The target is an acyl-CoA hydrolase from Lacticaseibacillus, or possibly one domain of it. The site spans a β-strand, a neighbouring helix and the loops around them.

Target sequence: MKSSETLATATFRIFPKQLNNHGTVFGGQMMAWLDDVTSVSAQRFARAEIVTGSFDHIRFEQPAKIGDALEIQTYVTGVGTRSLEVFAKLIGEHLMTGERFLVGTAFATYVVVGPDYVAPSLAYDTVEAQAVHAGYAERRSQGKLAVDLDLS

Starting binder, 64 residues: MEFDFFAPGDTADVTVTQFDNPDGTYARRFDHDVFDKDGNLVSKFTSTLFYDKDGNLVRIVEEQ

Predicted starting complex, target first:
Amino acid sequence: MKSSETLATATFRIFPKQLNNHGTVFGGQMMAWLDDVTSVSAQRFARAEIVTGSFDHIRFEQPAKIGDALEIQTYVTGVGTRSLEVFAKLIGEHLMTGERFLVGTAFATYVVVGPDYVAPSLAYDTVEAQAVHAGYAERRSQGKLAVDLDLS
Amino acid sequence: MEFDFFAPGDTADVTVTQFDNPDGTYARRFDHDVFDKDGNLVSKFTSTLFYDKDGNLVRIVEEQ
């Protein structure tokens, strides 16, 4: 399987009802969009029951505003035995000009549940996918304790 | 899009928890830890998304 074959894309308009008192999109609305789109990429790869573990390294670059569109593009960038990483780009578009800009990035971790799962092999078939995947091992290690705990 | 409690260059780690109700409705809770450019924890907040039995998002609640 190729990482590009896991690509999921969705485009949303930003409406006033989605804004908080500061004129920005509610964080929960953004998480709903990320959760939906990343799950499609994860499901395309795994073809099995998945659960979301976390969103990590969410990075904020530029705001999108009312009158902009937000496009979320996601694809699988790392594979473990029963886990997978989905990379998300949040791309803003000024709808009057067509100018595109980076709103942010995120990484979602999914876990495959149930018996008899064998992870498909994955090729990182774009320059971007290869570059993102090169950081996968380091991102995975950051959430682990360095020392075994004695609970005796 | 400007997200609540974030500045450019901030990062966040989010833990996801799901709560299922007997009637088939469910909620997903997103617990955020927000870090500035220097890696300092500067904010914590929670977004809870409520879904109907068909998977439609029906309500969002944010707490600090």

The binder's first strand pairs with the target's strand around F55 to F60, while its other strands face the helix from G28 to D35. Every structure and binding verdict here comes from computation, not measurement. Each variant is built on and compared with the incumbent, the best design so far.

What does E62V do? The binder's E62, on strand 4, lies against the target's F26 and G27 and hydrogen-bonds to the backbone of G27 and G28.

Prediction: Stability is about unchanged. Valine makes no lasting contact, so the glutamate's bonds seem dispensable in this design.

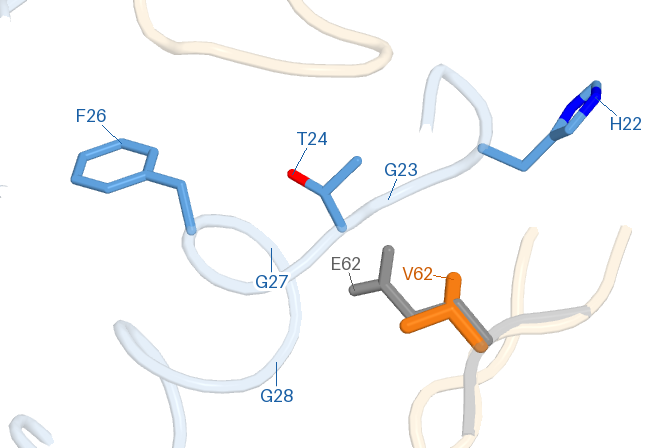
E62V near the target's F26, G27 and G28, with the old side chain gray, the new one orange and target residues blue. Here and below, any dashes link polar atoms that lie close in one sampled model; the text goes by what most predictions agree on, which may be fewer bonds.

What about A7K, D13H, R28K and H32I together? Loop residue A7 grazes the target's F60. On strand 1, D13 bonds to the backbone of the target's H57 but sits near the like-charged D56. On strand 2, R28 salt-bridges to the target's D35 and hydrogen-bonds to T52, while H32 brushes M31.

Prediction: The set is predicted to stabilize the complex and becomes the incumbent. H13 hydrogen-bonds to the target's D56, K28 keeps the salt bridge, and K7 and I32 remain marginal. The binder's V16 gains a backbone bond to the target's G53. Relief of charge repulsion is a plausible cause, though no substitution is tested alone.

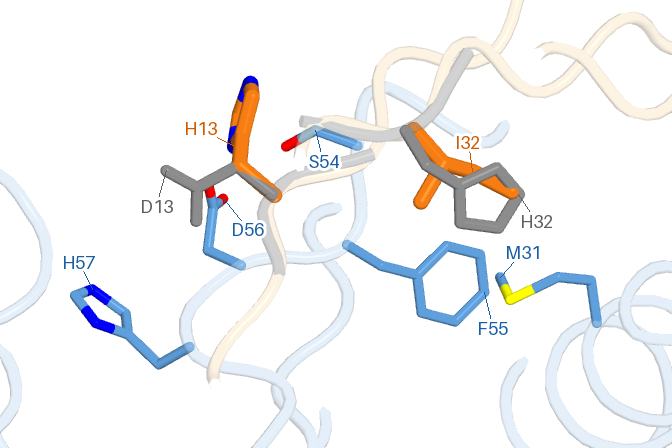
D13H and H32I, with the target's M31, D56 and H57.

How does D4P fare? D4, in the binder's N-terminal loop, has no lasting target contact.

Prediction: Stability hardly moves. Proline makes no steady contact either, and V16 loses its backbone bond to the target's G53 at no evident cost.

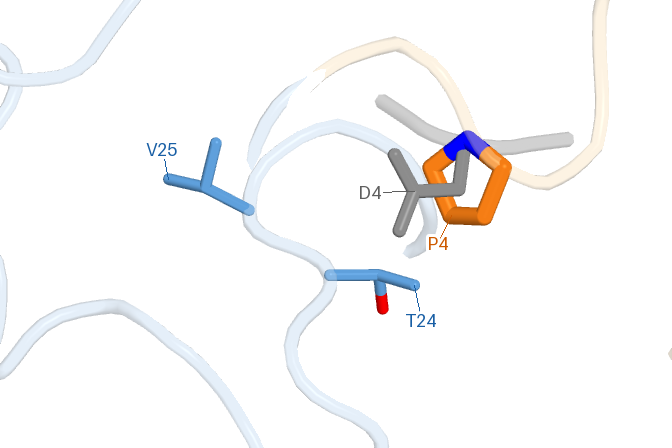
D4P beside the target's T24 and V25.

What happens with D10F? On strand 1, D10 shares a backbone hydrogen bond with the target's F60.

Prediction: The complex is about as stable as before. The pose shifts and the binder's loop trades some contacts for others, but the bond survives, presumably because it needs no particular side chain.

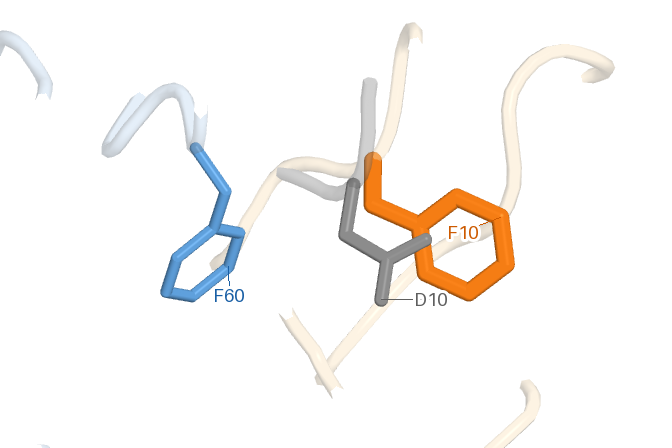
D10F with the target's F60.

And V14N? V14, on strand 1, rests against the target's M31 and F55 and pairs with the F55 backbone.

Prediction: This substitution is predicted to destabilize the complex greatly. Asparagine keeps both interactions with F55 but loses M31. A polar amide probably pays to shed water in this hydrophobic spot, and it favors strands less than valine does.

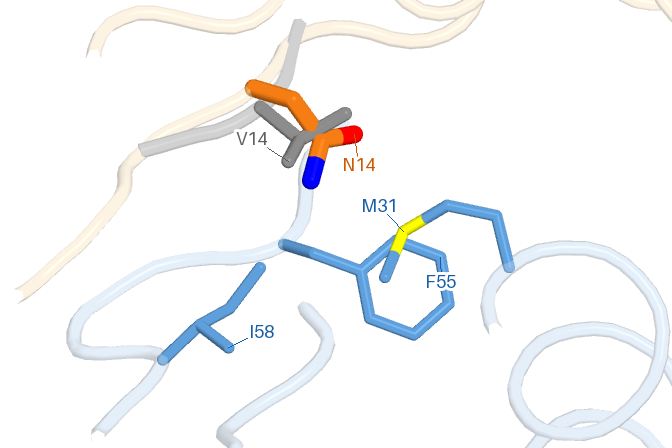
V14N among the target's M31, F55 and I58.

What is the effect of F5L? The binder's loop residue F5 has no steady partner on the target.

Prediction: There is little change in stability. Leucine finds no partner either, so the incumbent stays.

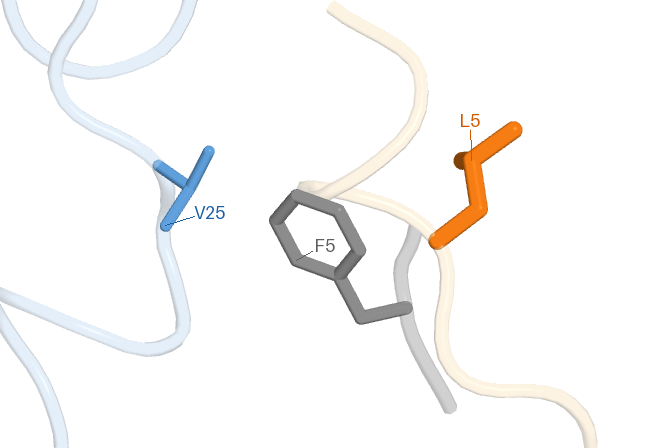
F5L near the target's V25.

What do T15P and S47A do as a pair? T15, on strand 1, skims the target's G53, and S47, on strand 3, only grazes G28.

Prediction: Together they are predicted to stabilize the complex, and both are carried forward. P15 brushes the target's G53 and S54, A47 stays near G28, and the binder's A12 now packs against the target's F60. Proline may steady the strand's shape, but these light contacts do not explain the gain or divide the credit.

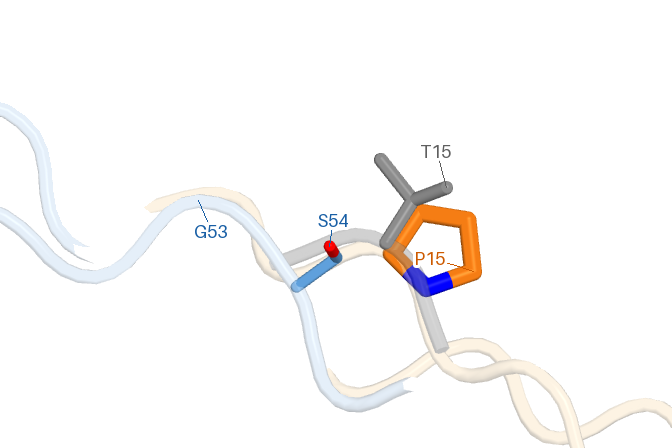
T15P beside the target's G53 and S54.

How about L57I with E62R? The binder's loop residue L57 lightly touches the target's A32, while E62 bonds to the G28 backbone.

Prediction: The pair is predicted to destabilize the complex. I57 stays marginal, R62 lies against the target's G23 and T24 instead, and the binder's I60 loses the target's Q29. Since valine was tolerated at 62, arginine's length or charge is a likelier culprit than the lost bond, though L57I may contribute.

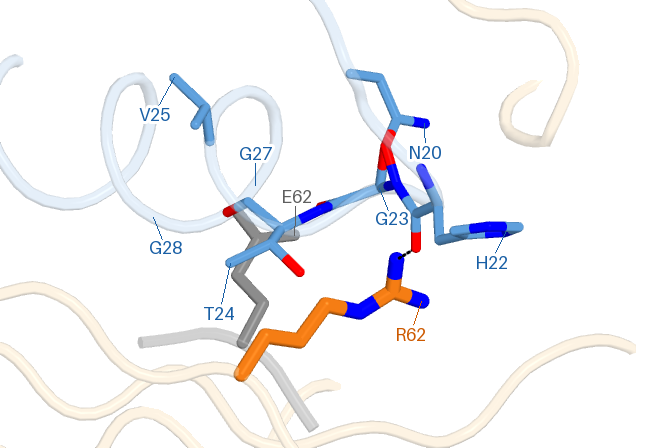
E62R with the target's G23, T24 and G28.

What follows from M1H and D4K? In the binder's N-terminal loop, M1 brushes the target's T24, and D4 brushes H22 and G23.

Prediction: Stability stays roughly level. H1 has no lasting contact, and the K4 backbone bonds to the target's N20 without evident benefit.

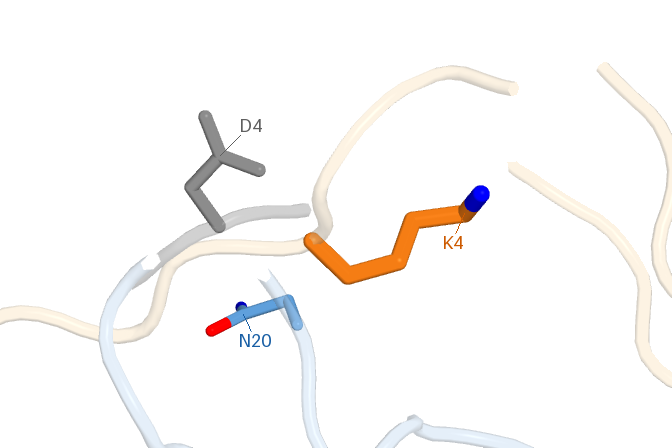
D4K near the target's N20, with the old binder laid onto the new pose.

What does G9Y bring? G9 opens strand 1 and pairs with the backbone of the target's F60.

Prediction: Tyrosine is predicted to destabilize the complex. The backbone bond remains, but the binder's P8 loses contact with the target's E61. Glycine may allow a bend that residues with side chains adopt less easily.

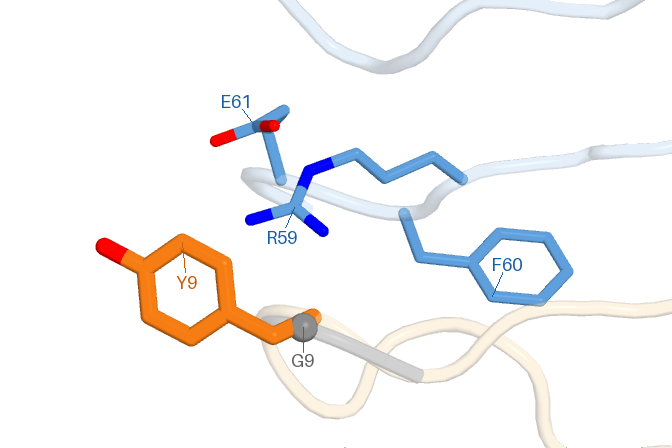
G9Y alongside the target's R59, F60 and E61.

What about F5P? The binder's F5 still lacks a steady target contact.

Prediction: Stability is essentially the same. Proline, like leucine, makes no lasting contact, suggesting a tolerant position in this incumbent.

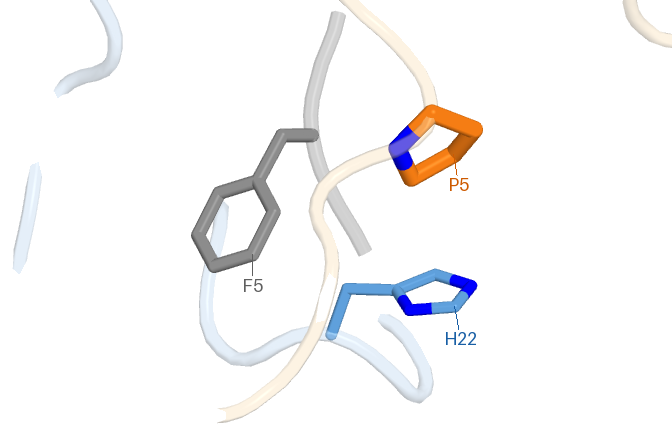
F5P near the target's H22.

How do F30Y and E62A fare together? F30, on strand 2, sits against the target's M31, D35 and F55, and E62 bonds to the G28 backbone.

Prediction: A large destabilization of the complex is predicted. Y30 hydrogen-bonds to the target's D35 but leaves F55, and A62 touches T24. The pose shifts, and the binder's V14 also stops packing against F55. The added hydroxyl may disrupt this hydrophobic cluster, though E62A could share the blame.

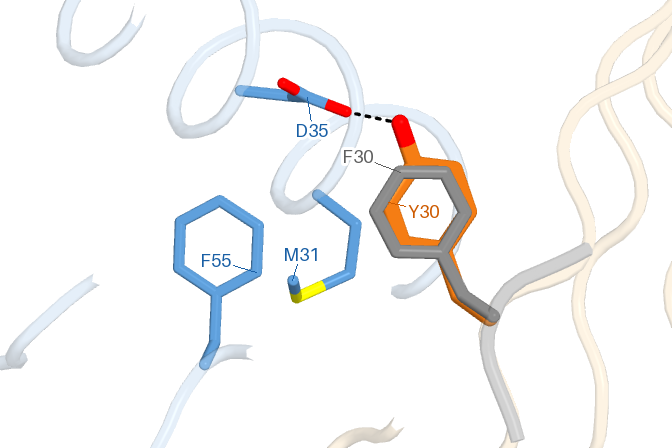
F30Y with the target's M31, D35 and F55.

What happens with F6P? The binder's loop residue F6 leans on the target's F60.

Prediction: Proline is predicted to stabilize the complex, making this the incumbent. P6 touches both F26 and F60 of the target, while the binder's E2, F3 and D4 gain contacts with the target's N21, N20 and H22, respectively. Proline restricts the backbone and probably holds the loop in a shape that fits.

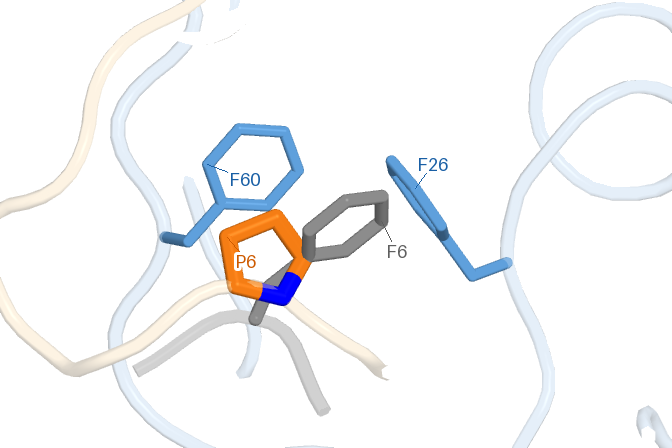
F6P with the target's F26 and F60.

What of F30I, L49F, I60A and E62G at once? Binder residue F30 contacts the target's M31, D35 and F55, and L49, on strand 3, covers G28 and A32. On strand 4, I60 meets the target's G28 and Q29, and E62 bonds to G28.

Prediction: The combination is predicted to destabilize the complex severely. No reliable binding arrangement emerges, so contacts cannot be assigned. Reshaping so much of the helix-facing surface probably spoils the fit.

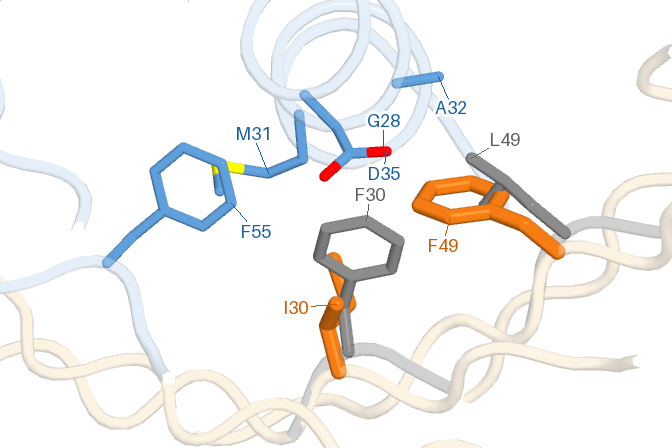
L49F and F30I with the target's G28, M31, A32, D35 and F55.

And A12N with L49Q? On strand 1, A12 pairs with the backbone of the target's H57 and I58 and nestles against I58 and F60. L49 covers the target's G28 and A32.

Prediction: These are predicted to destabilize the complex sharply, and the model cannot place the binder with confidence. Both put polar amides at nonpolar contacts, so either could be responsible.

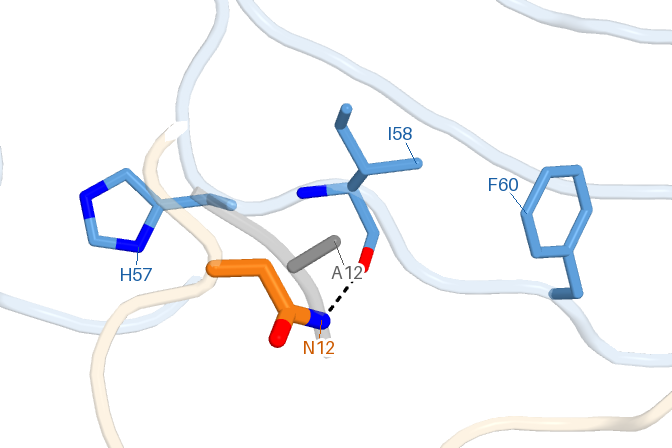
A12N with the target's H57, I58 and F60.

What do G9A and A12H do? The binder's G9 pairs with the target's F60, while A12 bonds to H57 and I58 and packs against I58 and F60.

Prediction: The variant is predicted to destabilize the complex. A9 keeps its bond, but H12 retains only the one to the target's H57. The pose shifts, and the binder's loop loses its contacts with the target's N20, N21 and H22. Histidine may be too bulky, and losing glycine may also cost, as G9Y suggested.

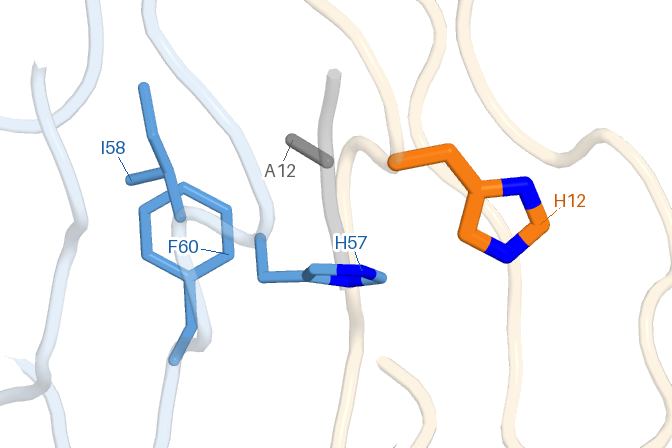
A12H with the target's H57, I58 and F60.

The best design is the F6P variant, which also carries A7K, D13H, T15P, R28K, H32I and S47A. It is predicted to form a far more stable complex than the starting binder, with a confidently modelled interface.

Final sequence: MEFDFPKPGDTAHVPVTQFDNPDGTYAKRFDIDVFDKDGNLVSKFTATLFYDKDGNLVRIVEEQ

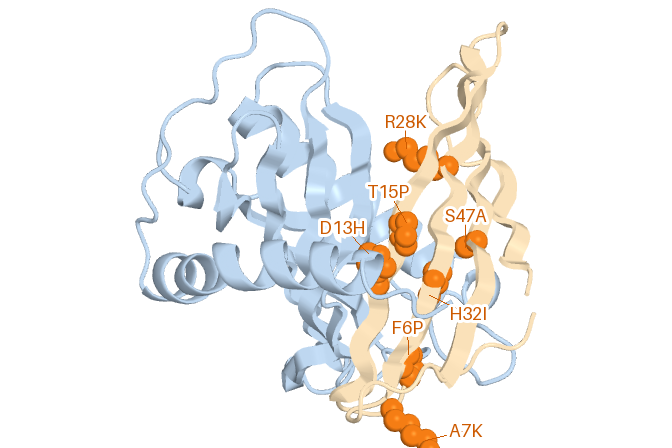
The final complex, with the target pale blue, the binder pale orange and side chains that differ from the start as orange spheres.

The predictions favor a binder that pairs with the target's strand from G53 to F60 and covers the adjacent helix with nonpolar side chains. On the binder, that means glycine at 9, a small residue at 12, and hydrophobic V14 and F30 against the target's M31 and F55, with L49 and I60 over G28. Proline at 6 suits the target's F26 and F60. A neutral hydrogen-bonding residue at 13 and a positive one at 28 appear to suit the target's D56 and D35, though they were only changed as part of a group. Binder positions 4, 5 and 10 tolerated the substitutions tried before F6P reorganized the loop. The predictions argue against a polar residue at 14 or a bulky one at 9 and, less certainly, against larger or polar replacements at 12, 30 and 49.